Q: The target is a DUF3592 domain-containing protein from Burkholderiales: MCLTVGASLVPLFVKPATTPCAYFSTPVRFIRIDSVPVESRRKTYRFPVVEYSYTVSGKQYTSKRMFCRDSNTVSVDWSKVERFFDDARGGTVVVAWVRPSSPESACISPDIEFSYSVMSNTSTQCRAN

The starting minibinder is: MEELEKELIEKAKEKKNDELEDLFVMLLAILEYGNPPEEDEKNIEKILKLLKKDMELSKEVIKKYPNKSSEEIAKILISIALEKIKNQ

The predicted pose of the binder on its target:
């Protein structure tokens, strides 16, 4: 890692170049990967559940948040859930997305389809909105 | 908070209203497992207290959307409850 303190070599573009860093990625360690049944009347609903830890600036955090989007949906494609679960349980190093201003708030998937990024490049970098 | 959740379900059972019970079960599941926005998470207790106190709100929403699933109605009810909390 080579950081030039107090200087940026990349020219700042006024708008949106003044936008603060939105997210960076960090590897997670899964604590729980599970499916939870919820019964109502004669119907059973099934919810995917994750819990994971990650480190930001030497501090450890935990999160249960799967999706980066605000969503109250629990209708999911279980074939995609199971593929994600298999990958995660099989040792795939998945990354979470973290806002620098709110390190306790992380998420894994940018959509509700359980897509995810892996630790194939270890760089963390801010990106413009 | 567990007690508030149990009370909400028990009230629906006392009214013998299967639709209301199913709605509350789904609403509670969404708030716990459904990746709710942080604002919803911060206000869970207030939402549950409002719904326990005003059962007619929930019944009205069910009536308004007869073709929506309990999941869809629960999301709508959470939004309505949150808006009412913010206006108080």

A: Every structure and binding outcome discussed here is computed rather than measured.

Q: Is combining the binder mutations D22R, A29M and K75Q harmful or helpful?

A: Very harmful, the predictions suggest. Originally, Asp22 hydrogen-bonds to target Ser40, Ala29 rests against target Val38 and Phe47, and Lys75 meets target Asn72 and Thr73. The candidate cannot be placed reliably. Methionine may crowd the interface, but no mutation can be singled out.

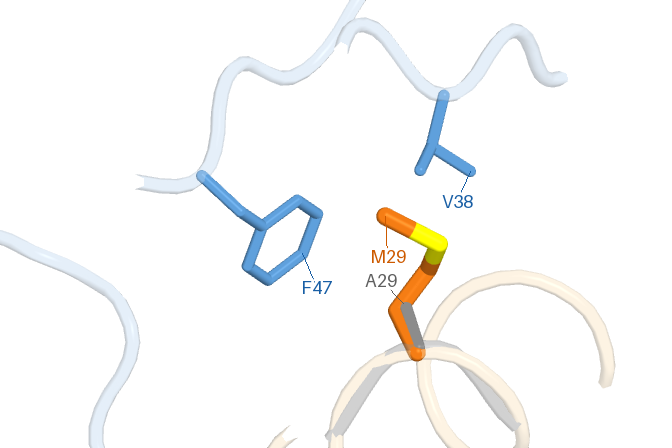
A29M overlaid on the earlier pose, with the old side chain gray, the new one orange, and target Val38 and Phe47 blue. Here and below, any dashes link polar atoms that lie close in one sampled model; only those that persist from model to model count as bonds in the text.

Q: Do Y33D, N35Y and E71N together tend to improve or spoil binding?

A: They spoil predicted binding badly, leaving no dependable pose. Tyr33 normally covers target Val36, Val38, Phe47 and Val49, while Asn35 and Glu71 hydrogen-bond to the target's backbone. Hydrophobic and polar contacts probably suffer together.

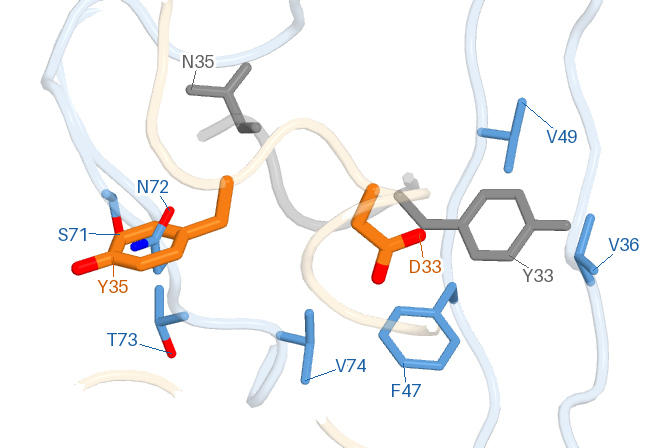
N35Y and Y33D overlaid on the earlier pose, near target Phe47, Val49 and Ser71.

Q: What do D22S, P36A and E38D do to the strength of the complex?

A: They are predicted to weaken it. Beforehand, Asp22 bonds to target Ser40, Pro36's backbone bonds to target Arg65, and Glu38 grazes that arginine. The new arrangement is too uncertain to assign blame.

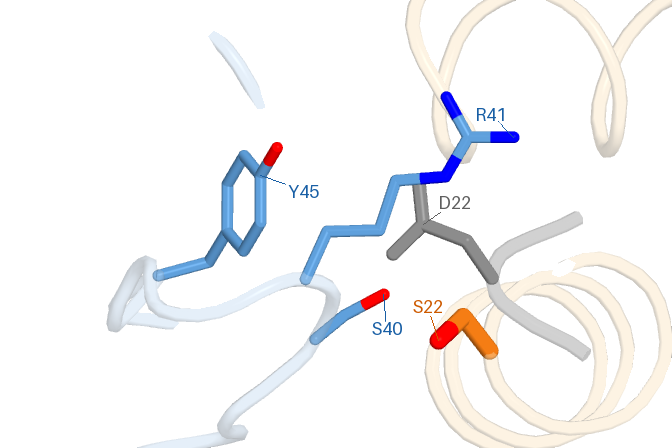
D22S beside target Ser40, Arg41 and Tyr45.

Q: Is V25I harmful or helpful?

A: Neither, as modelled, so the starting design remains the running best. Val25 lies against target Ser40, whereas isoleucine only brushes target Val38, Glu39 and Ser40. The extra carbon seems to find little to grip in this setting.

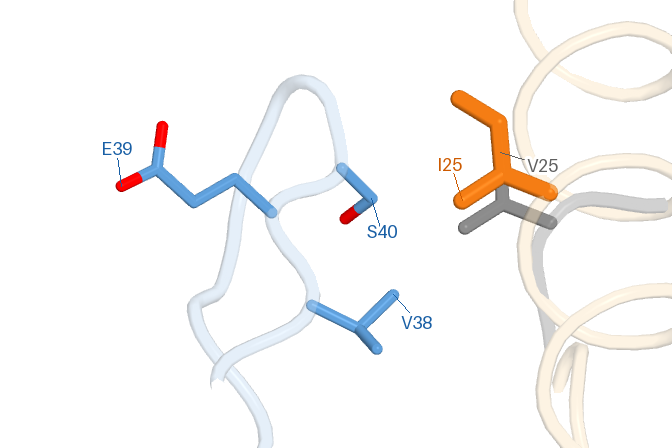
V25I beside target Val38, Glu39 and Ser40.

Q: Could you tell me whether P36V improves or spoils binding?

A: It spoils it in the prediction, and the pose becomes uncertain. Pro36 bonds to target Arg65 through its backbone, which valine could also do, so proline's contribution may be to shape the binder's loop.

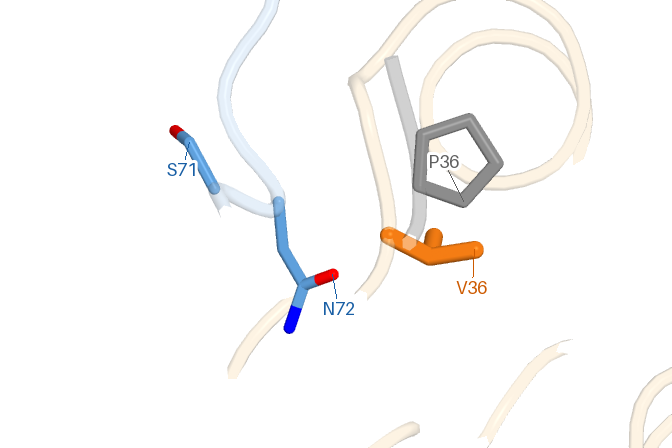
P36V beside target Ser71 and Asn72.

Q: What does D22G do to the complex's strength?

A: It lowers the computed strength, with no trustworthy placement. Glycine lacks the side chain that bonds to target Ser40, and its flexibility may also loosen the binder's second helix.

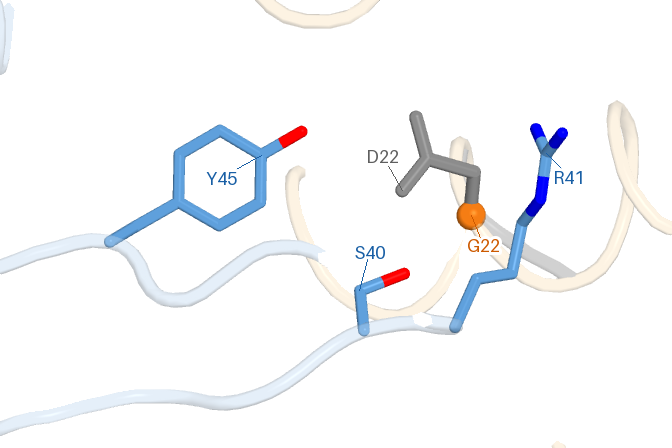
D22G overlaid on the earlier pose, near target Ser40, Arg41 and Tyr45.

Q: Does G34K harm or help?

A: It is predicted to do great harm. Gly34 skims the target from Ser71 to Val74, and the lysine candidate has no clear docking position. This loop position probably needs glycine's small size or its unusual backbone angles.

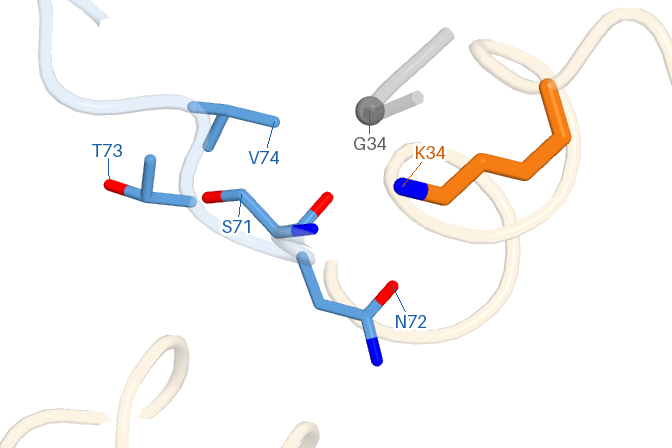
G34K overlaid on the earlier pose, near target Ser71 through Val74.

Q: Does E41K tend to improve binding or spoil it?

A: It seems to do neither in the model, and is not kept. Glu41's salt bridge to target Arg65 disappears, and lysine finds no lasting partner. The binder shifts, pairing its Glu19 with target Arg42 and its Glu21 with target Ser40 and Arg41, which may compensate.

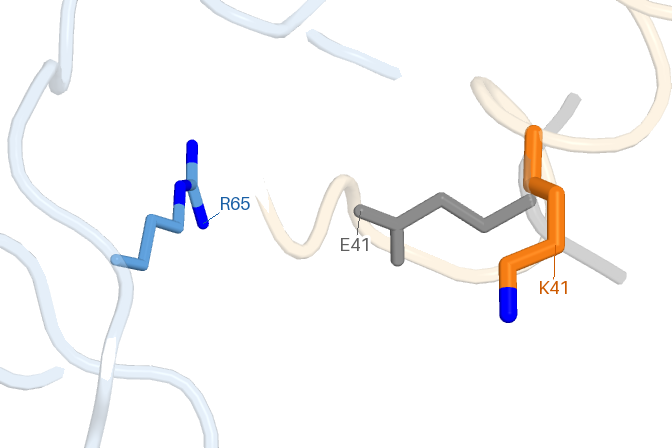
E41K beside target Arg65.

Q: How do D22A, P36E and E71D affect the strength of the complex?

A: They weaken it sharply in the prediction. The original residues bond, respectively, to target Ser40, Arg65 and the stretch from Thr73 to Ser75. No reliable pose emerges to show which change matters most.

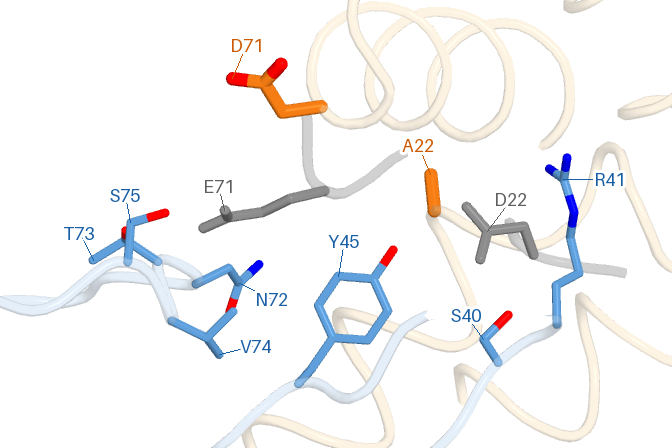
E71D and D22A overlaid on the earlier pose, near target Ser40, Thr73 and Ser75.

Q: Is A29G harmful or helpful?

A: Very helpful, by prediction, and this candidate becomes the running best. Ala29 presses against target Val38 and Phe47, while glycine only grazes Phe47. Binder Glu21 gains contacts with target Ser40 and Arg41, and binder Asp22 with target Arg42, although a few others go, including Pro36's bond to target Arg65. Glycine usually destabilizes a helix, but removing the methyl group may let this one settle better against the target.

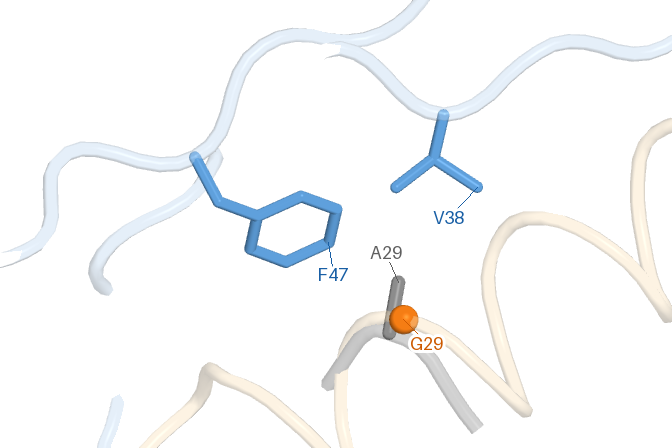
A29G beside target Val38 and Phe47.

Q: Would N17D, V25I and L48K together improve or spoil binding?

A: They improve predicted binding, and all three join the running best. Binder positions 17 and 48 have no stable target contact before or after. Ile25 keeps valine's packing against target Val38, Ser40 and Tyr45, and trades Glu39 for Phe47, while binder Asp22 gains a hydrogen bond to target Tyr45. Gly29 may make room for the previously neutral isoleucine, but the gain belongs to the trio.

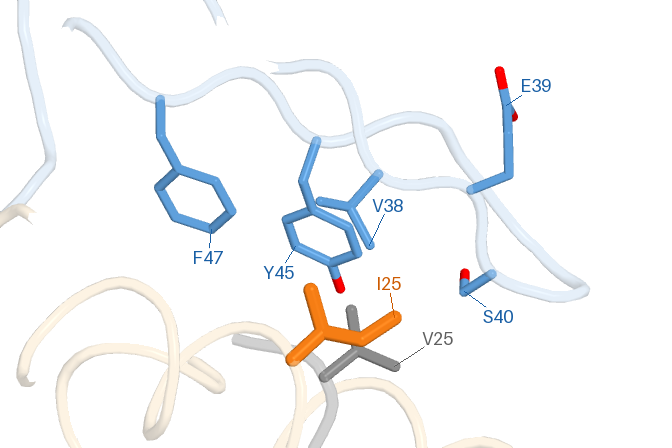
V25I among target Val38, Ser40, Tyr45 and Phe47.

Q: What does E71D alone do to the complex's strength?

A: It greatly weakens the modelled complex. Glu71 hydrogen-bonds to target Thr73 and Ser75 and to the backbone of Val74 and Ser75. Aspartate bonds to target Asn72 instead. Since the charge is unchanged, reach appears to be what matters.

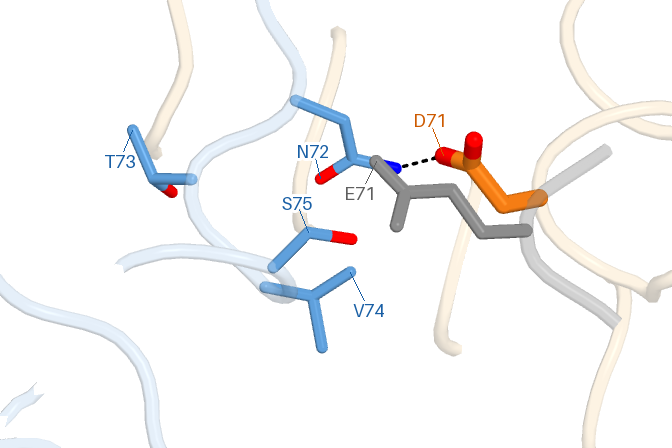
E71D beside target Asn72 through Ser75.

Q: Is N35L a harmful mutation or a helpful one?

A: A very harmful one, as computed. Asn35 hydrogen-bonds to target Arg65 and the backbone of Phe67, Arg69 and Ser71, whereas leucine merely brushes Ser71. Leucine is similar in size but lacks the side-chain amide, which this target loop probably requires.

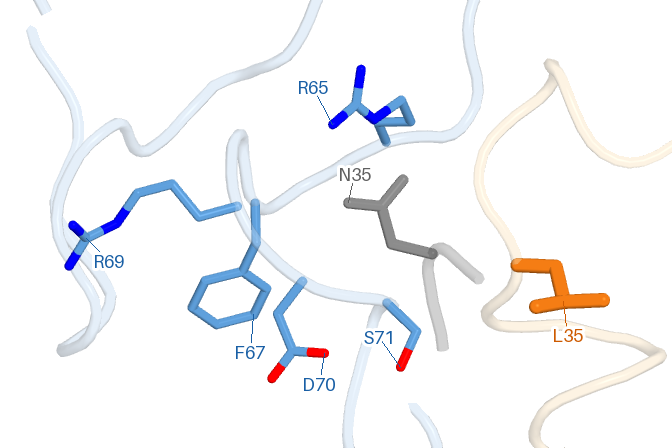
N35L beside target Arg65, Phe67, Arg69 and Ser71.

Q: Can you say whether K16G tends to improve or spoil binding?

A: It is expected to spoil it. Neither residue holds on to the target, so direct contacts do not explain this. Binder Glu71 and Lys75 each lose a contact with target Thr73, perhaps an indirect effect of a floppier loop.

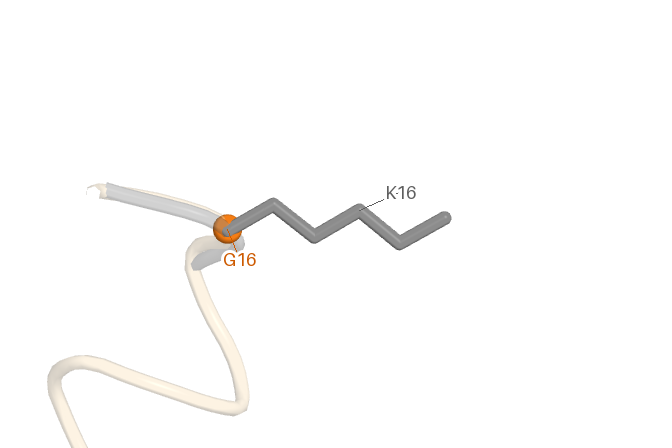
K16G, with no target residue close enough to draw.

Q: What do N35L, P37N and S70V do to binding strength?

A: Predicted strength falls steeply, and the binder shifts. Leu35 loses asparagine's hydrogen bonds, and Asn37 scarcely reaches target Asp70, where proline sits snugly. Val70 meets target Tyr45 more fully than serine does. N35L is severe enough alone to account for such a drop, so the other effects remain unclear.

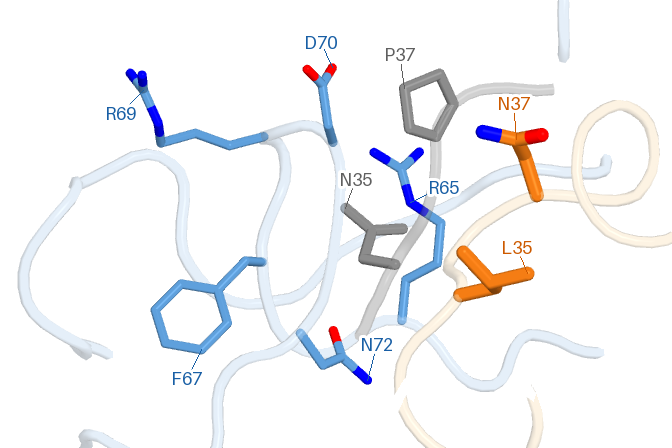
N35L and P37N beside target Arg65, Phe67, Arg69 and Asp70.

Q: Is E19D harmful or helpful?

A: Harmful, according to the model. Glu19 hardly meets target Arg42, while aspartate forms a salt bridge with it. However, the binder moves, losing hydrogen bonds from its Asn35 to target Arg69's backbone and from its Asp40 to target Asn72. Those losses may outweigh the new pairing.

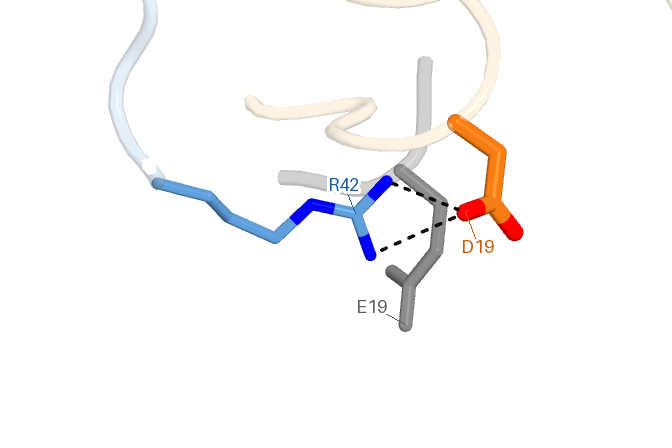
E19D beside target Arg42.

Q: Which design comes out best overall?

A: The candidate carrying N17D, V25I, A29G and L48K, which has a confidently modelled interface and is predicted to bind far better than the start: MEELEKELIEKAKEKKDDELEDLFIMLLGILEYGNPPEEDEKNIEKIKKLLKKDMELSKEVIKKYPNKSSEEIAKILISIALEKIKNQ

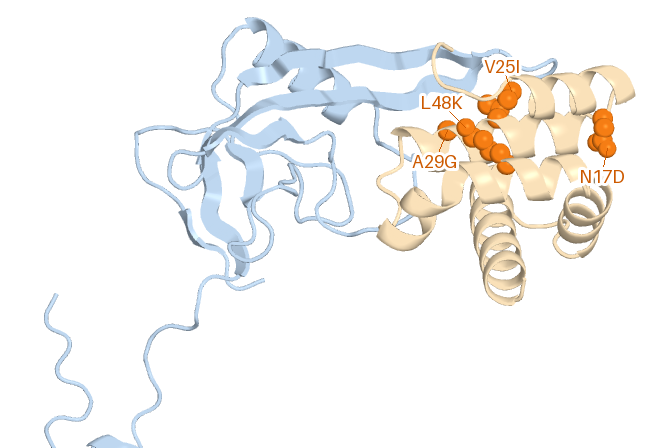
The final complex, with the target pale blue, the binder pale orange and side chains that differ from the start as orange spheres.

Q: What does this target want from a binder?

A: The predictions favor hydrophobic side chains at binder positions 25, 26 and 33, covering target Val38, Tyr45, Phe47 and Val49, with a tiny glycine at binder position 29. They also favor well-placed polar groups: Asn35 for the target loop from Arg65 to Ser71, the long Glu71 for target Thr73 to Ser75, and Asp22 for target Ser40, Arg42 and Tyr45. The binder's Gly34 and Pro36 seem worth keeping for loop shape.

They disfavor shortening Glu71 or Glu19, replacing Asn35 with leucine, and putting lysine at binder position 34 or glycine at 16 or 22. A single salt bridge is a poor guide here, since one is lost without predicted cost and another is gained in a candidate that fares worse.